Biochemist: The target is cgi121, a subunit of the EKC/KEOPS complex from Schizosaccharomyces pombe. Its sequence is: MILPLFPETQVHVFVYENVSNCAAIHEQLISQNPIYDYAFLDAATILYKKQVYSAIIRALEDRRDEQMKTKTIHSEVILSLSPKTEISSAFRQFSMTKKSKNIVVVKIDSKLTEEEEFERLDKLVEGNRVEFSDEELQKLIDFKVLKKNYKLDPSTLENPLASILSSIALRGYS

The starting binder is a 121-residue nanobody: QWQLVESGGGLVQAGGSLRLSCTASGFTFSSYAMGWYRQTAGNEREWVALITKSGSTDYADSVKGRFTISRDNAKNTVYLQMNSLKPEDTAVYYCTARSRYDLGKYTEDYWGQGTPVTVSS

Here is the predicted structure of the unmutated complex.
């Protein structure tokens, strides 16, 4: 997929349900294994496609403007999901953990087609690939986690999208 | 072309057990995540259990600890072992092969015809 503001940057997003090896993946990420150079997100924290795209766009804008806070574009995506600027809390809140069951996986700067990237990723992830869609994400979300991460109140619970996107776009300005 | 056929439903007393089977044909069974849903009259289908192609399982909260999903790829069959049955478990049970990525696109979910289960008090 190509984002209009970043025409030279190929991005792929994958969703897996019922992943059995998140602990093994997590150990590889800690070890900085270059084969695992993706952003691994806990799907319990992601309700919308636009949430992920907004974080990707924010990360790419910060890279373009030399404003990145983290060492890799994939770690910057994880930070960009957070309403706060603190790196450790963003990873704690949004990153896949050893206990995660469902994940969203982002590849930025891919030199591969979506199918080629999937073939590599599918060797690493033991789970069922589902469509990256609001319909599938809605099945995987934990609304208690979402409310906590974005400080949503009862007035925003029915349609929290605008509140979430504002939090991503305005991070560091309040 | 493809087919999912459920069996093993019937009438059982509360506290009893049943084992549902679902036999697949017309597609590569071992490549699909398989699931069970159930439906009572006038309601939407309710998710019950899922088993991935690699054997990872997940369950609805209402059945955790009582129901077990398993698969036998050599027999193209998925099972639902239902223990400690309650009257609330009375429904038509449907087998499904979950949508997956195949040949450059997502497949649609495949559904069986259903097998009725009645749990009497």
């Amino acid at each position: 997929m190509i984002l209009p503001l970043f025409p030279e940057t190929q991005v792929h997003v994958f969703v897996y349900e019922n992943v059995s090896n998140c602990a093994a993946i997590h150990e590889q990420l800690i070890s900085q294994n270059p084969i695992y150079d993706y952003a691994f997100l806990d799907a319990a924290t992601i309700l919308y496609k636009k949430q992920v795209y907004s974080a990707i766009i924010r990360a790419l804008e910060d890279r373009r403007d030399e404003q990145m806070k983290t060492k890799t574009i994939h770690s910057e995506v994880i930070l960009s999901l957070s309403p706060k600027t603190e790196i450790s809390s963003a990873f704690r809140q949004f990153s896949m953990t050893k206990k995660s069951k469902n994940i969203v996986v982002v590849k930025i700067d891919s030199k591969l087609t979506e199918e080629e990237e999937f073939e590599r990723l599918d060797k690493l992830v033991e789970g069922n690939r589902v469509e990256f869609s609001d319909e599938e994400l809605q099945k995987l979300i934990d609304f208690k986690v979402l409310k906590k991460n974005y400080k949503l109140d009862p007035s925003t619970l029915e349609n929290p999208l605008a509140s979430i996107l504002s939090s991503i776009a305005l991070r560091g300005y309040s | 072309q493809w087919q999912l056929v459920e069996s093993g439903g019937g009438l059982v007393q509360a506290g009893g057990s049943l084992r549902l089977s679902c036999t697949a044909s017309g597609f590569t069974f071992s490549s699909y995540a398989m699931g069970w849903y159930r439906q009572t009259a006038g309601n939407e289908r309710e998710w019950v259990a899922l088993i991935t192609k690699s054997g990872s399982t997940d369950y609805a909260d209402s059945v955790k600890g009582r129901f077990t999903i398993s698969r036998d790829n050599a027999k193209n069959t998925v099972y639902l072992q239902m223990n400690s049955l309650k009257p609330e478990d009375t429904a038509v049970y449907y087998c499904t092969a979950r949508s997956r990525y195949d040949l450059g696109k997502y497949t649609e979910d495949y559904w069986g015809q259903g097998t009725p289960v009645t749990v009497s008090s």

How does it sit on the target?

Structural biologist: It has no reliable placement. All the structures and binding outcomes here come from computation, not measurement. Residues are numbered sequentially along each chain, not by an antibody scheme.

Biochemist: Does L50S+S99Y+R100W make the starting design a better or a worse binder?

Structural biologist: Neither; it is predicted to be comparably poor. CDR2 trades a leucine for a small polar serine and CDR3 gains two aromatic side chains, but neither version settles on the target. The start remains the running best.

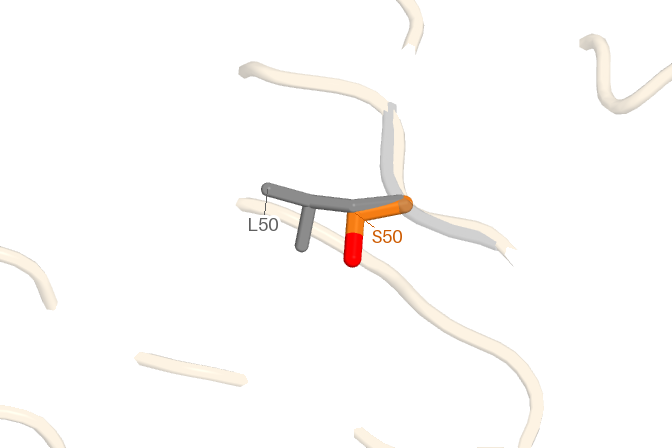
Binder substitution L50S, with the old side chain gray and the new one orange; target residues, blue in close-ups, are too distant to appear here. Throughout, dashed lines are the polar contacts of just the one model drawn; only those that persist from model to model count as bonds in the text.

Biochemist: Should I prioritize D102Y+Y106K when choosing binders to make?

Structural biologist: There is no particular reason to; predicted binding is unchanged. CDR3 becomes more positive by losing an aspartate and gaining a lysine, yet still has no dependable contacts. We keep the start.

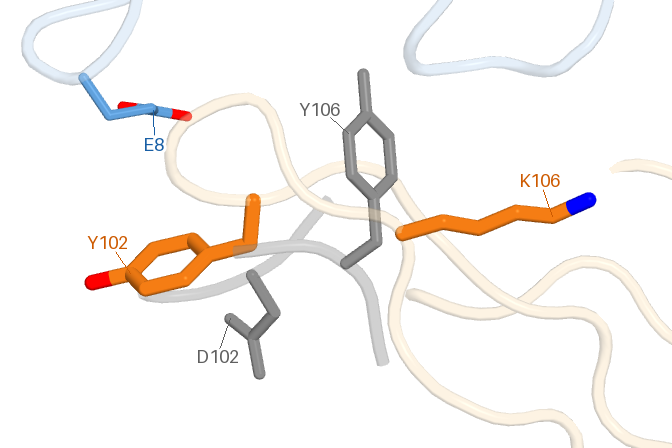
Binder substitutions D102Y+Y106K, with target residue E8.

Biochemist: After R100Y+K105G+E108M, does binding go down?

Structural biologist: No, it stays level in the prediction. Replacing three charged CDR3 residues with an aromatic, a flexible and a hydrophobic one leaves the placement unresolved, so none is carried forward.

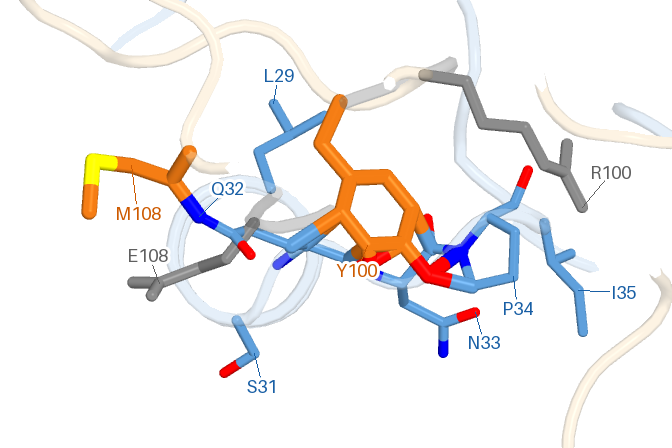
Binder substitutions R100Y+E108M, with target residues L29 and S31 through I35.

Biochemist: Is the binder better or worse with R100Y alone?

Structural biologist: Neither; it is expected to bind as poorly as the start, which stays the running best. Swapping this CDR3 arginine for tyrosine is not enough to define an interface.

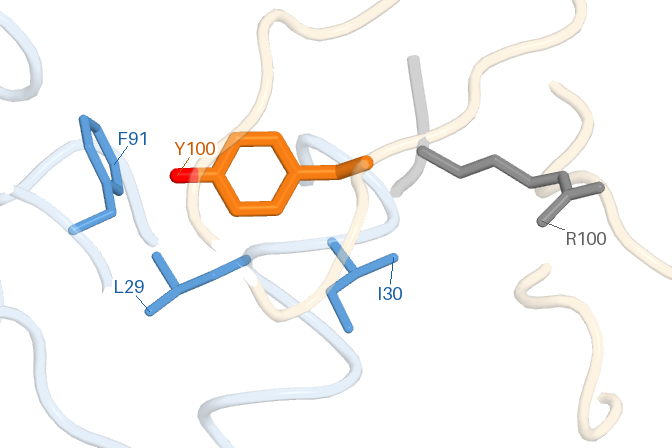
Binder substitution R100Y, with target residues L29, I30 and F91.

Biochemist: Does S99K+D102S deserve priority?

Structural biologist: Yes, predicted binding rises sharply, and this variant becomes the running best. The nanobody now has a defined position. In CDR2, its K53 and D58 form salt bridges with target E66 and K69, respectively. In CDR3, its Y101 rests against target R63 and M68, and its Y106 also meets M68.

Neither K99 nor S102 holds a steady contact with the target, so their contacts don't explain the gain. They may alter the shape or charge of CDR3, and their effects cannot be separated.

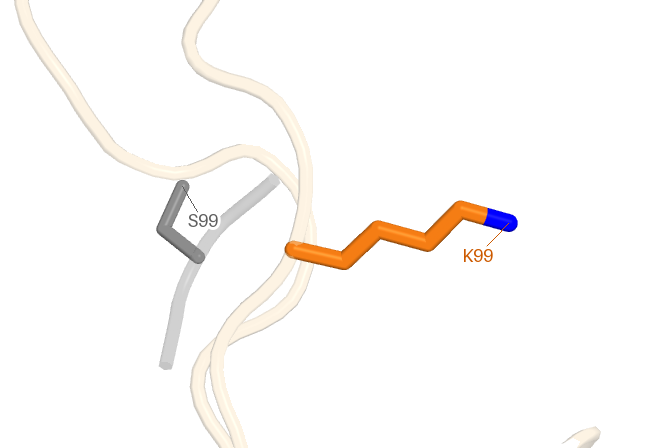
Binder substitution S99K, with no target residue near enough to draw.

Biochemist: With that pair carried forward, does S102Y+Y106K lower binding?

Structural biologist: Yes, computed binding drops steeply. Binder Y106 lies against target M68 in the running best, whereas this variant cannot be placed reliably. Aromatic rings pair well with methionine, so losing the ring may matter here, though added bulk at binder position 102 could also disturb the loop. Neither substitution is kept.

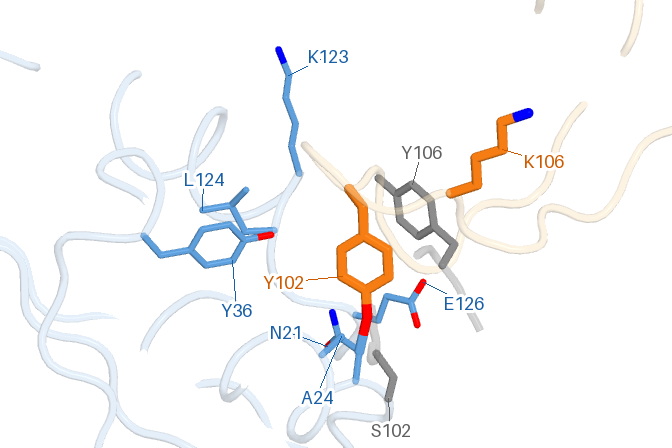
Binder substitutions S102Y+Y106K, with target residues N21, A24, Y36, K123, L124 and E126.

Biochemist: On the S99K+D102S background, does R100Y give a better or a worse binder?

Structural biologist: A worse one, by prediction. Binder R100 has no consistent target partner, yet with tyrosine there the placement becomes uncertain. No lost arginine contact accounts for that, and the running best stands.

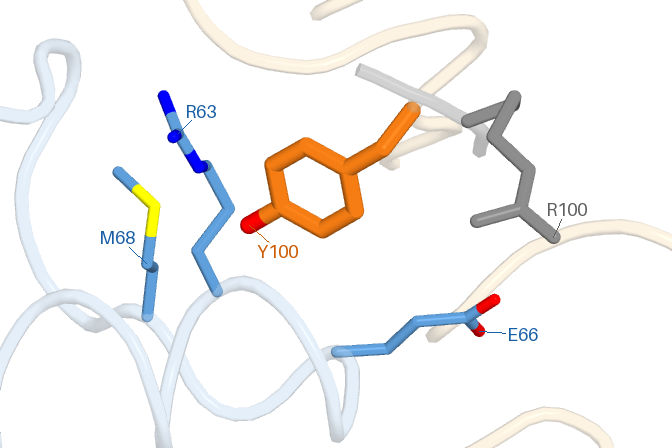
Binder substitution R100Y, with target residues R63, E66 and M68.

Biochemist: Should I put R100Y+Y106K high on my list?

Structural biologist: No, move it down; expected binding falls far below the running best. The binder gives up the Y106 ring that meets target M68, and loses its defined position. The drop is larger than with R100Y alone, which suggests Y106K adds harm in this version of the loop.

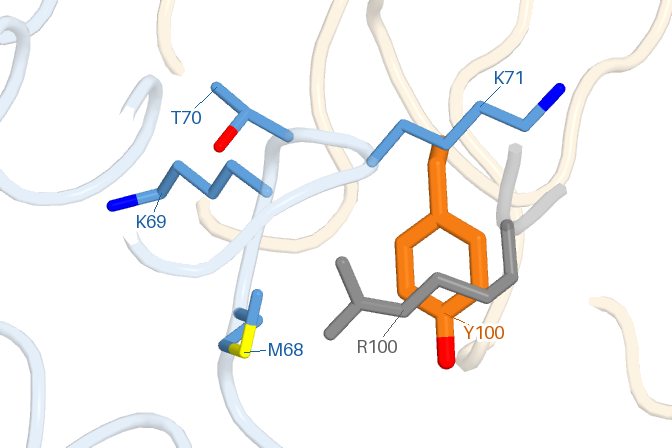
Binder substitution R100Y, with target residues M68, K69, T70 and K71.

Biochemist: Does binding decrease with K53N+D58Y+Y106Q?

Structural biologist: Yes, modelled binding decreases greatly, so the running best is unchanged. The substitutions remove the charges that pair with target E66 and K69, along with the ring against target M68, and no trustworthy arrangement remains. Any of these losses could contribute.

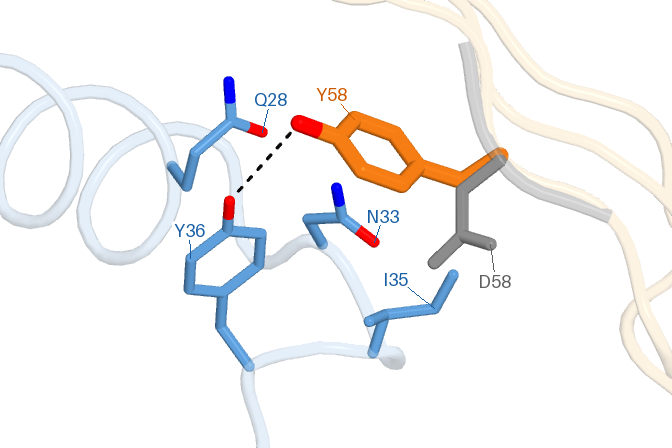
Binder substitution D58Y, with target residues Q28, N33, I35 and Y36.

Biochemist: How would you assess S56R+R100Y+Y101E, better or worse?

Structural biologist: Far better in the prediction, and all three join the running best. Binder Y100 now nestles against target E66 and M68 and hydrogen-bonds to the backbone of both. Binder position 101, now glutamate, gives up its packing against target R63 and M68, while R56 only grazes target Q67, as the serine does. The binder's unchanged R98 gains hydrogen bonds to the backbone of target M68 and T70.

Since R100Y alone is neutral on one background and harmful on another, its value seems to depend on its company. Perhaps removing the ring at 101 frees room beside target M68 for the ring at 100, but no variant isolates that.

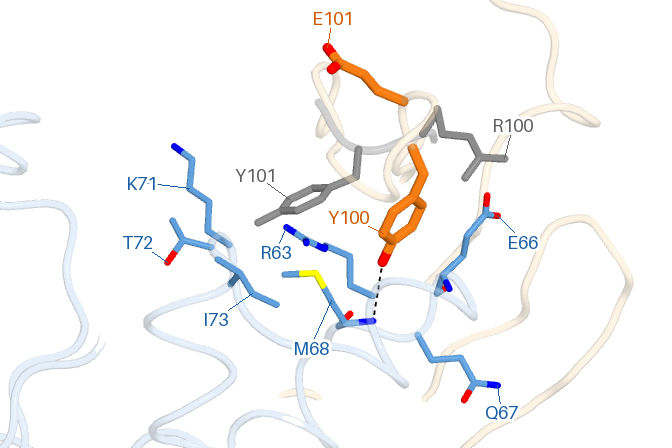
Binder substitutions R100Y+Y101E, with target residues including R63, E66, Q67, M68 and K71.

Biochemist: Would you prioritize D58E+Y100H+L103W+G104Y+Y106D?

Structural biologist: No; predicted binding falls a long way, and none is kept. In the running best, binder D58 pairs with target K69, Y100 lies against target E66 and M68, and Y106 now leans on target K71 and hydrogen-bonds to its backbone. This variant alters all three and puts large rings at 103 and 104, which only skim the target near R63. It has no reliable placement, and the blame cannot be assigned among five substitutions.

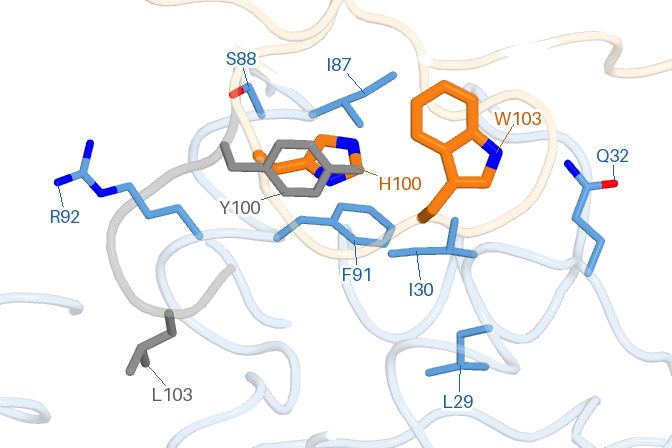
Binder substitutions Y100H+L103W, with target residues including L29, I30, I87, F91 and R92.

Biochemist: After L103Y+K105S+Y106R+T107I+E108T, does binding go down?

Structural biologist: No, it is predicted to go up instead, making this the running best. Binder I107 packs against target M68, whereas threonine there has no lasting contact, and binder T52 gains packing against target Q67. The binder's Y103 and S105 only brush target R63, and position 108 still has no steady partner. Its R106 loses the tyrosine's contacts with target K71, so that ring is dispensable in this setting.

Isoleucine keeps threonine's branched shape without the hydroxyl, which plausibly suits a methionine neighbor, though the gain belongs to the five together.

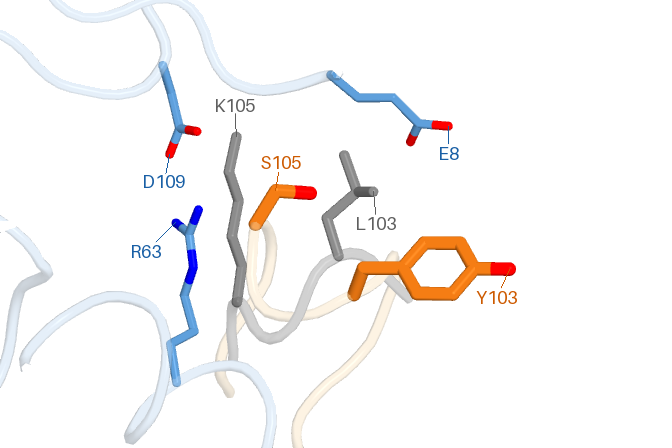
Binder substitutions L103Y+K105S, with target residues E8, R63 and D109.

Biochemist: Does I107E turn that design into a better or a worse binder?

Structural biologist: A much worse one, as modelled. Glutamate loses the packing against target M68 without finding a stable partner, and the nanobody sits differently. This single substitution supports the inference that the position favors a hydrophobic side chain over an acidic one. I107 stays.

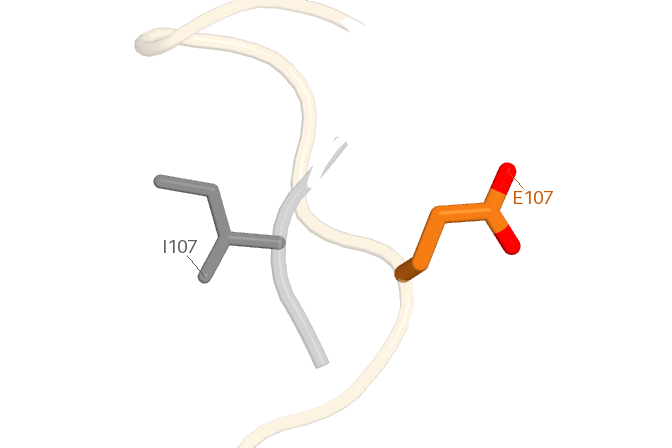
Binder substitution I107E, with no target residue close enough to show.

Biochemist: Should L50N+Y100N be a priority?

Structural biologist: No, deprioritize it; computed binding falls heavily. In the running best, binder L50 lies against target Q67 and K69, while Y100 covers target E66 and M68 and hydrogen-bonds to the M68 backbone. With two asparagines, the placement is no longer dependable. Small polar amides probably cannot replace those packing surfaces, although the separate costs are unknown.

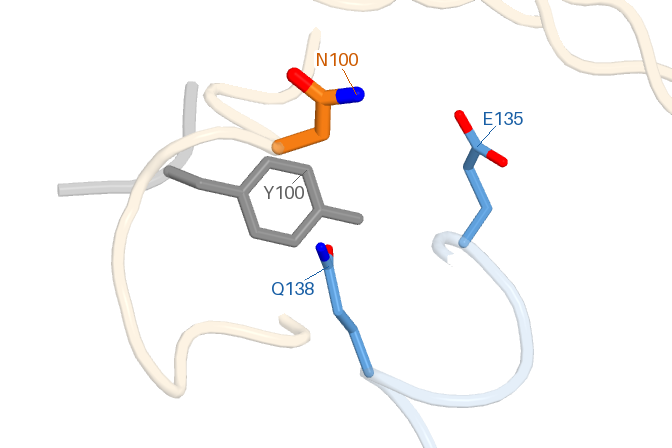
Binder substitution Y100N, with target residues E135 and Q138.

Biochemist: Which design is best overall?

Structural biologist: The one carrying S56R+S99K+R100Y+Y101E+D102S+L103Y+K105S+Y106R+T107I+E108T. It is predicted to bind far better than the start, with a confidently modelled interface. Its sequence is: QWQLVESGGGLVQAGGSLRLSCTASGFTFSSYAMGWYRQTAGNEREWVALITKSGRTDYADSVKGRFTISRDNAKNTVYLQMNSLKPEDTAVYYCTARKYESYGSRITDYWGQGTPVTVSS

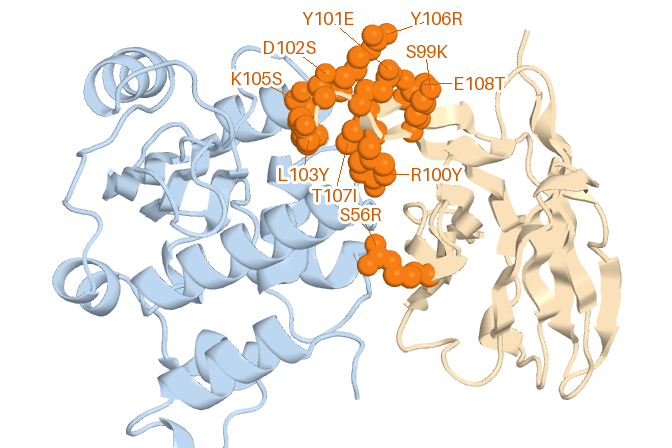
The whole final complex, with the target pale blue, the binder pale orange and side chains that differ from the start as orange spheres.

Biochemist: What does this target want from a binder?

Structural biologist: The predictions favor a grip on the target loop from E66 to T70, with nonpolar packing around M68. The binder supplies that through an aromatic Y100 and a hydrophobic I107, while its R98 hydrogen-bonds to the loop's backbone. CDR2 adds complementary charges, K53 for target E66 and D58 for target K69. Its L50 and T52 rest against target Q67, and its R56 reaches the backbone of target D65.

The framework takes part too, though no variant probes it. Binder Y37 and W47 meet target K69, W47 and D61 meet target T85, E46 hydrogen-bonds to target I87 and S88, and K64 bonds to the backbone of target G172.

The predictions also favor keeping the binder's K99 and S102 together, despite their lack of steady contacts. They disfavor glutamate at 107, asparagines at both 50 and 100, and stripping the CDR2 charges along with Y106. Choose the CDR3 aromatics in context: Y100 is favored only once R56 and E101 accompany it, and Y106 is replaced without a net loss only in the variant that also brings in I107.